Engineer: The target is an SbsA Ig-like domain-containing protein from an unclassified Candidatus Accumulibacter, possibly just one domain of it.

Target sequence: MRVDALHPAEQRVITFDFSDDLDASETLTGSISTDFATVMGVDPSPYISLNNGVATFGPGNKTVLLPIKSGLADRDYAITVACATTNPAKKLALVAHLPIREDS

Starting minibinder, 78 residues: SPPPRSGSPAFLRERRAAALRLIREALASGRYRRIIIDPDDESEASRPVRVRSLAEAELALRNLKADRFWVLLQRKRN

The two are predicted to dock like this:
């Protein structure tokens, strides 16, 4: 999943859209799992840098809304969201790549 | 009749059938980087199994010792 670069002074809510992975009768449910990783540059605590609130379901329960704040300049992060669905055997995961840039 | 309760033999049987259908559709779609049968227990004897074919999925489910599991579908990056 591509995400536009975030300026270090910015905050954003990222939408993780699972609609294409859900049948018409299926929705997301249960607890939302989030994981933050630094994939370029050095940040040993990416969760502390990026976390800005609790992940929630968007309208229709086919998306996850994740509040983030800006991480450290000139880093790239990977944000993984995973969630169960109303299909009892089905769990979905999606990875966003987020660059932090002062000039983007 | 009502749907099987979690943990019952009937619920587990239906869950495995649904998992195979889900994996078949997921493989056919080509949308997923990884398809994993992930046991939902803390036993060291139960480990996640990546499957690349329906035959691998059938084998993994037959050998599954855990009573609870998920099919984790991880999307390819666009």
């Amino acid at each position: 999943m591509r995400v536009d670069a975030l300026h270090p002074a910015e905050q954003r809510v990222i939408t993780f859209d699972f609609s294409d992975d859900l049948d018409a009768s299926e929705t997301l449910t249960g607890s939302i799992s989030t994981d933050f990783a630094t994939v370029m540059g050095v940040d040993p605590s990416p969760y502390i840098s990026l976390n800005n609130g609790v992940a929630t379901f968007g309208p229709g329960n086919k998306t996850v809304l994740l509040p983030i704040k800006s991480g450290l300049a000139d880093r790239d992060y990977a944000i993984t969201v995973a969630c169960a669905t109303t299909n009892p055997a089905k769990k979905l995961a999606l990875v966003a790549h987020l660059p932090i840039r002062e000039d983007s | 009749s009502p749907p099987p309760r979690s943990g019952s033999p009937a619920f587990l049987r239906e869950r495995r059938a649904a998992a195979l259908r889900l994996i078949r559709e997921a493989l056919a779609s080509g949308r997923y980087r990884r398809i994993i049968i992930d046991p939902d227990d803390e036993s060291e004897a139960s480990r996640p199994v990546r499957v690349r074919s329906l035959a691998e999925a059938e084998l993994a489910l037959r050998n599954l010792k855990a009573d609870r599991f998920w099919v984790l579908l991880q999307r390819k990056r666009n």

Where does the binder sit?

Analyst: Its second strand pairs with the target's backbone from Ala89 to Ala93, and its first helix lies against target Pro88 and Lys90. Binder Arg31, Tyr32 and Arg75 gather around target Asp21. All structures here are predictions, and effects on binding come from scoring their interfaces, not from measurement.

Engineer: What does R31D/W70L do?

Analyst: It is predicted to destabilize the complex and is dropped. Binder Arg31 forms a salt bridge with target Asp21, while Trp70 covers target Ala84, Pro88, Lys90 and Lys91. The variant cannot be placed reliably. An aspartate facing Asp21 would plausibly be repelled, but either swap could contribute.

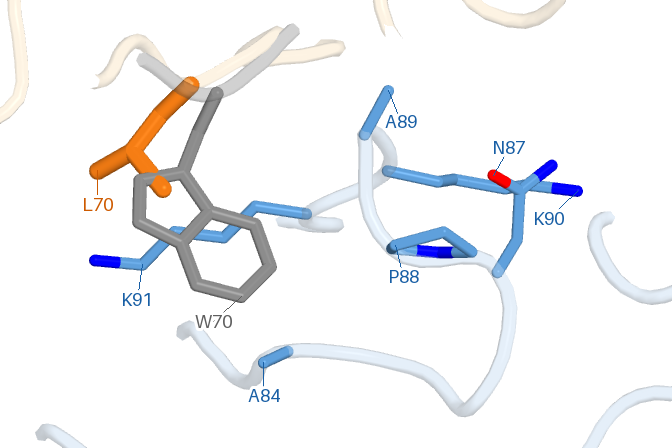
W70L, overlaid on the earlier pose, with the old side chain gray, the new one orange and target residues, including Pro88 and Lys91, blue. Dashes in these pictures mark polar contacts in a single prediction; the text counts only contacts that most of the models share.

Engineer: And R77P, in the binder's tail?

Analyst: That is predicted to be neutral, so arginine stays. Either residue only grazes target Met1, leaving little to gain or lose.

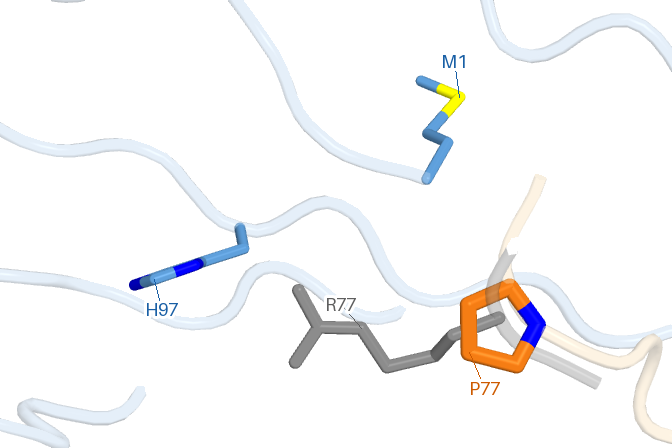
R77P beside target Met1 and His97.

Engineer: How about L73A, in the second strand?

Analyst: It is expected to be a weaker binder. Binder Leu73 hydrogen-bonds through its backbone to target Lys91 and Ala93 and rests against Lys90 and Leu92. Alanine could make the same backbone bonds, yet no dependable pose emerges, suggesting that the strand also needs side-chain packing.

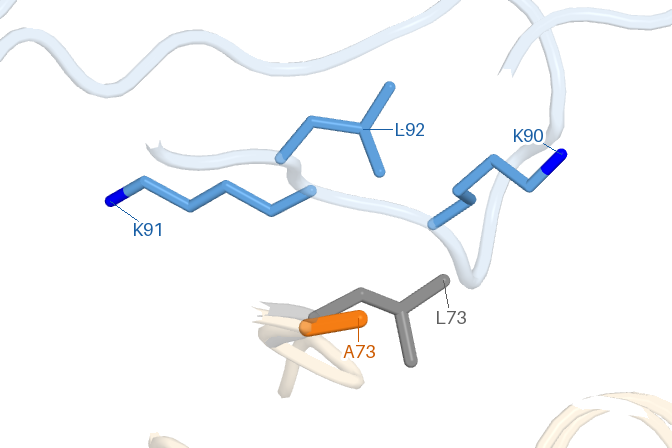
L73A with target Lys90, Lys91 and Leu92.

Engineer: What comes of F11V/W70V?

Analyst: The pair is predicted to be beneficial and gives the best design so far. Binder position 11, in the first helix, has no consistent target contact before or after. Val70 keeps only target Lys91 from tryptophan's broad footprint. Valine's preference for strands may help, though the swaps cannot be credited separately.

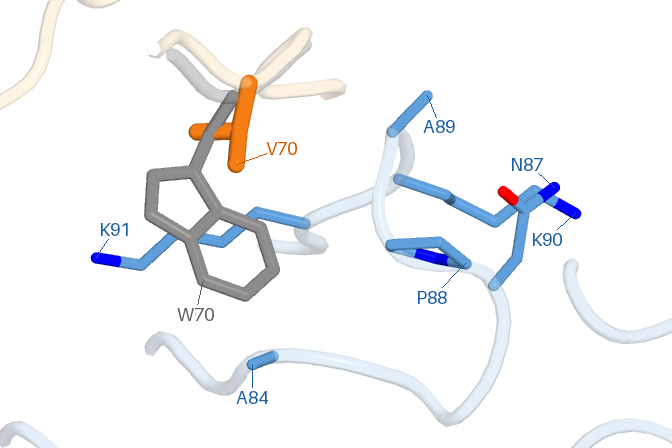
W70V near target Ala84, Pro88, Lys90 and Lys91.

Engineer: On that background, what about L72I?

Analyst: It is inferior by the score, so leucine stays. Binder Leu72 touches target Lys91 and Leu92, whereas isoleucine reaches only Lys91, although binder Leu73 gains contact with target Lys90. The two side chains are equal in size, so shape probably matters here.

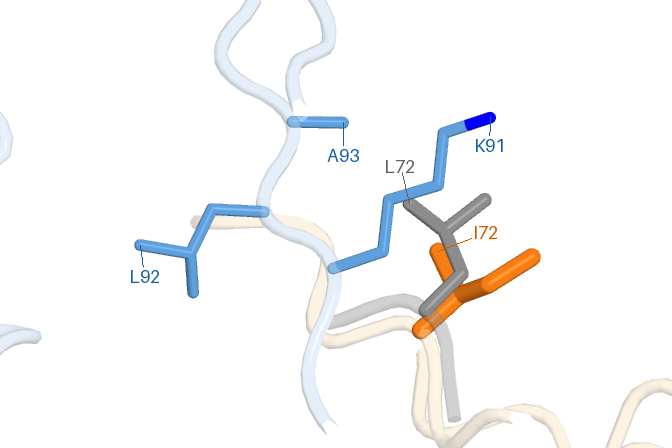
L72I with target Lys91, Leu92 and Ala93.

Engineer: And R15M/L72H?

Analyst: This trial is predicted to be strongly deleterious, and no credible pose remains. Binder Arg15, in the first helix, hydrogen-bonds to the backbone of target Pro88, which methionine's side chain cannot mimic. Histidine puts a polar ring where leucine meets target Leu92. Either change could be responsible.

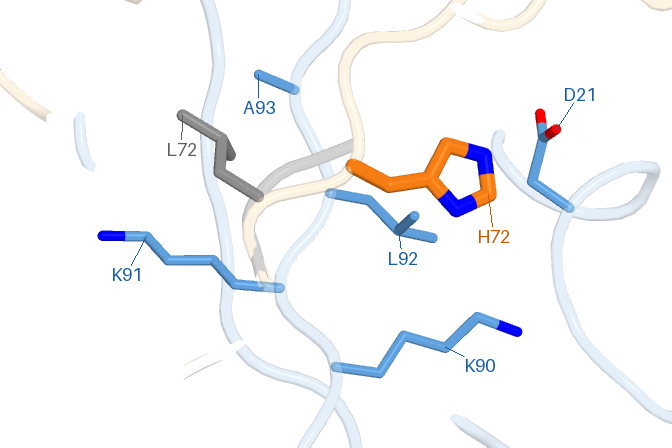
L72H with target Asp21 and Lys90 through Ala93.

Engineer: What happens with R31H, in a binder loop?

Analyst: It is expected to be a much weaker binder. The salt bridge to target Asp21 disappears, and histidine finds no lasting contact. Being shorter and mostly uncharged, it probably lacks both the reach and the attraction this acidic patch calls for.

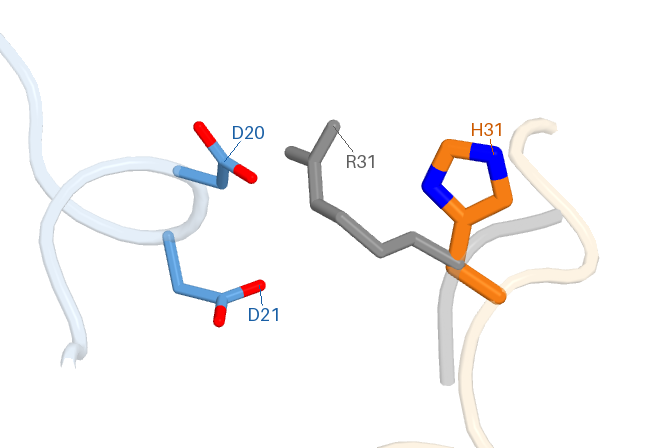
R31H beside target Asp20 and Asp21.

Engineer: And R50L, in another loop?

Analyst: The swap is predicted to be harmless but no improvement, and is not kept. Neither side chain engages the target consistently.

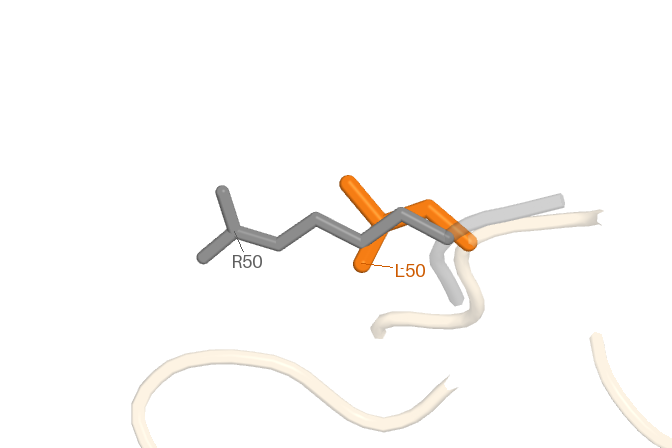
R50L, with no target residue near enough to draw.

Engineer: How does L22S/L73A fare?

Analyst: It is predicted to destabilize the complex greatly. Binder Leu22, in the first helix, leans on target Ala89 and Lys90, and Leu73 on target Leu92. With both shortened, the binder's placement is uncertain. Lost hydrophobic packing is a likely cause, though L22S is not seen alone.

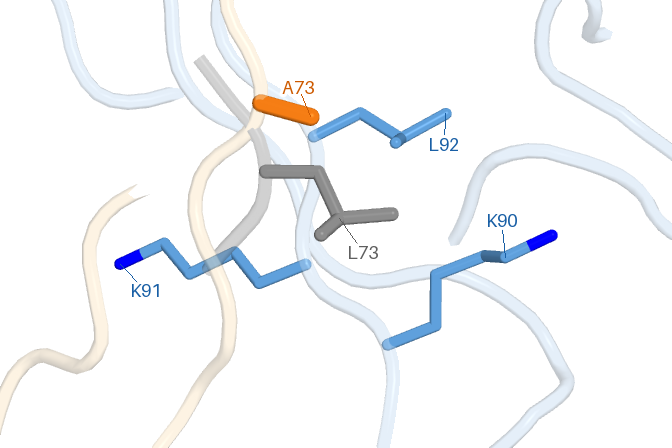
L73A near target Lys90 through Leu92.

Engineer: What about K76V/R77P, where the second strand ends?

Analyst: Together they are predicted to stabilize the complex, and both carry forward. The old residues only brush the target. Now binder Val76 and Pro77 both lie against target Val95, and the proline also meets Met1. Binder Arg75 gains a backbone hydrogen bond with target Val95, and Leu73 regains target Lys90. Longer strand pairing may explain the gain.

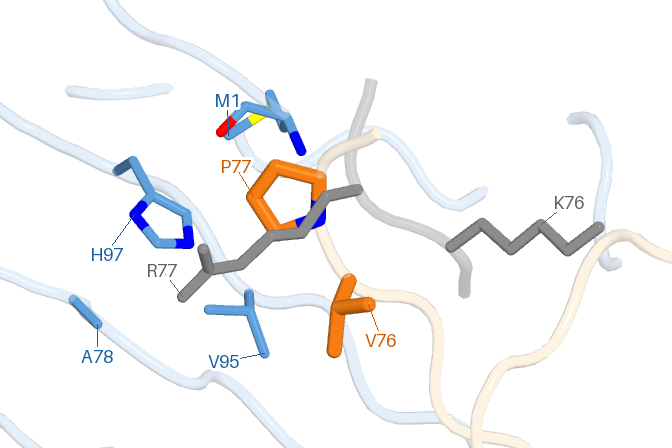
K76V/R77P with target Met1, Ala78, Val95 and His97.

Engineer: And A18E, in the first helix?

Analyst: It is superior by the score and becomes the best design so far. Alanine has no regular partner, but glutamate hydrogen-bonds to target Asn87 and touches Ala89. Binder Arg15 and Leu22 also settle against Ala89, while Leu73 loses target Lys90. The longer, polar side chain seems to anchor the helix to this target loop.

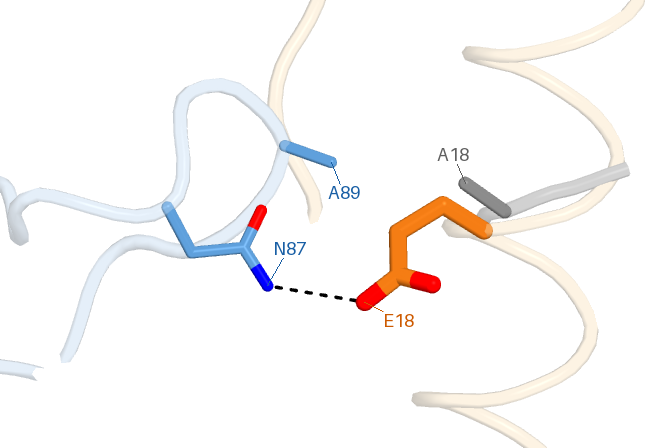
A18E beside target Asn87 and Ala89.

Engineer: What does the reversal P77R do?

Analyst: It is predicted to be helpful and is kept. Proline rests against target Met1, Val95 and His97. Arginine instead hydrogen-bonds to the backbone of target Thr15, contacts Ala96 and pairs backbone to backbone with Val95, plausibly using the amide hydrogen that proline lacks. The two residues score alike beside binder Lys76, so context appears to matter, perhaps through Val76 bringing the tail into position.

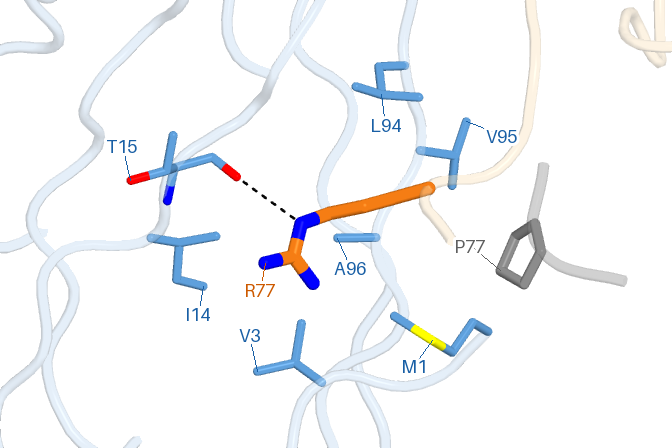
P77R, with the old binder overlaid on the new pose, near target Thr15, Val95 and Ala96.

Engineer: How about E18L/L72E?

Analyst: That pair is far inferior by the score. Binder Leu18 still touches target Ala89 but gives up the hydrogen bond to Asn87. Binder Glu72 keeps target Lys91 and trades Leu92 for Ala93, with no salt bridge despite the nearby lysine. Both losses may count, and their shares are unknown.

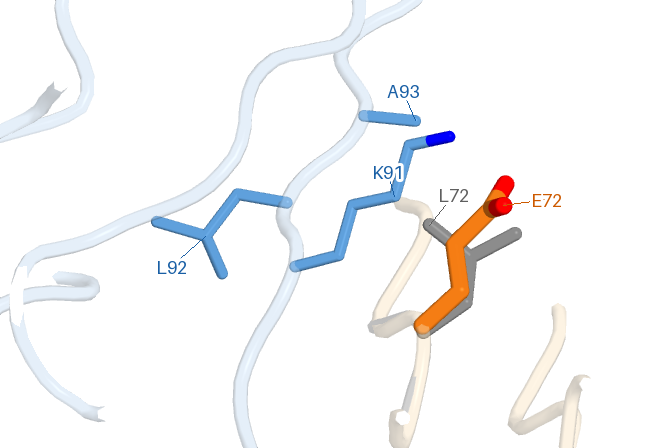
L72E with target Lys91, Leu92 and Ala93.

Engineer: And R77F?

Analyst: It is predicted to be very harmful, leaving no trustworthy pose. Phenylalanine could in principle keep the backbone pairing with target Val95, but its ring cannot replace arginine's hydrogen bond to Thr15. A free backbone amide and bulk are apparently not enough.

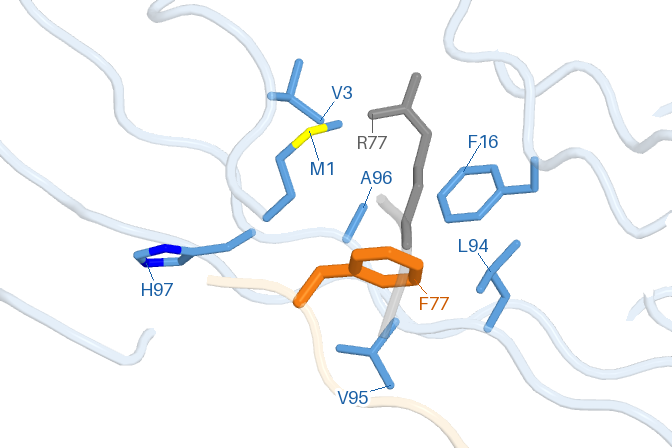
R77F, overlaid on the earlier pose, near target Phe16, Val95 and Ala96.

Engineer: What does N78Q do at the binder's C-terminus?

Analyst: It is predicted to be neutral, and asparagine stays. Neither of these similar amides holds a contact with the target.

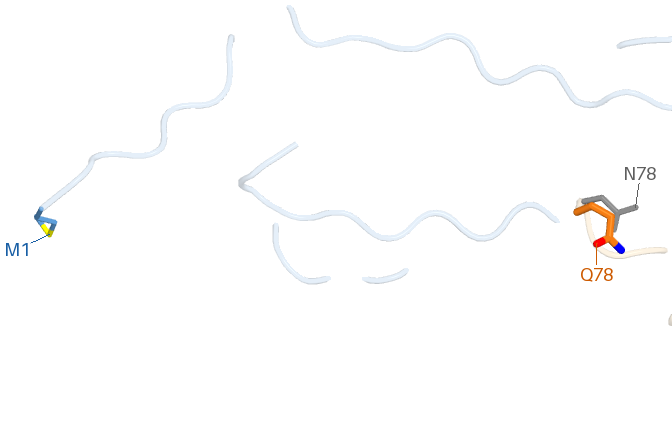
N78Q near target Met1.

Engineer: And R21A/V71I, in the first helix and second strand?

Analyst: The combination is predicted to be deleterious and is dropped. Binder Arg21 only skims target Asp23 and Asn87, and alanine loses even that. Binder Ile71 keeps valine's backbone bonds to target Ala89 and Lys91. However, binder Arg15 comes away from target Pro88 and Ala89, and Glu18 loses its bond to target Asn87. Either swap may shift the helix.

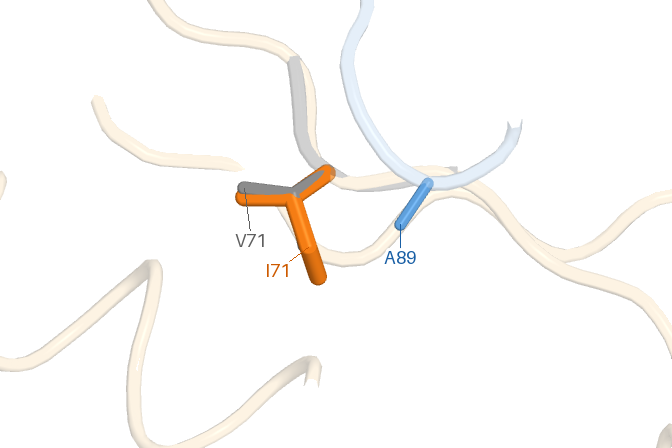
V71I beside target Ala89.

Engineer: Which design is best overall?

Analyst: The one carrying F11V/A18E/W70V/K76V, which is expected to be a much stronger binder than the start and has a confidently predicted interface.

Its sequence: SPPPRSGSPAVLRERRAEALRLIREALASGRYRRIIIDPDDESEASRPVRVRSLAEAELALRNLKADRFVVLLQRVRN

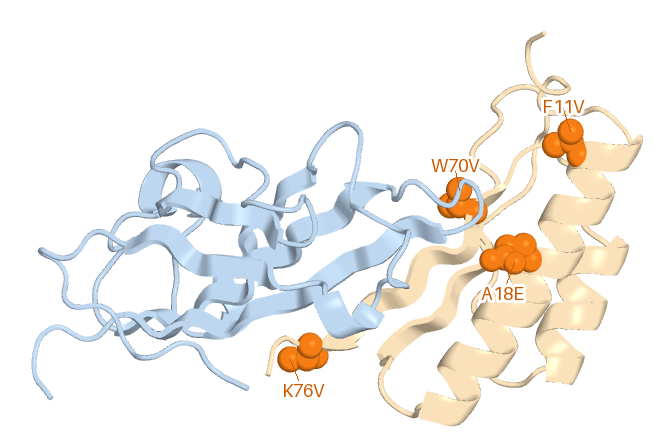
The final complex, with the target pale blue, the binder pale orange and side chains that differ from the start as orange spheres.

Engineer: So what does this target want from a binder?

Analyst: The predictions favor a strand whose backbone, at binder positions 71, 73, 75 and 77, pairs with the target from Ala89 to Val95. Leucines at 72 and 73 supply packing against target Leu92. Valines at 70 and 76 fit too, though each arrives with another swap.

Around that strand, they favor binder Arg31 facing target Asp21, alongside the unvaried Tyr32 and Arg75, and binder Arg77 reaching the backbone of target Thr15. On the helix, they favor Glu18 bonding to target Asn87, with binder Arg15 and Leu22 against target Ala89.

They argue against histidine at binder position 31, isoleucine at 72, alanine at 73 and phenylalanine at 77. Polar residues at 72 also look unfavorable, though only paired swaps support that. The swaps at 50 and 78, outside the interface, offer no predicted gain.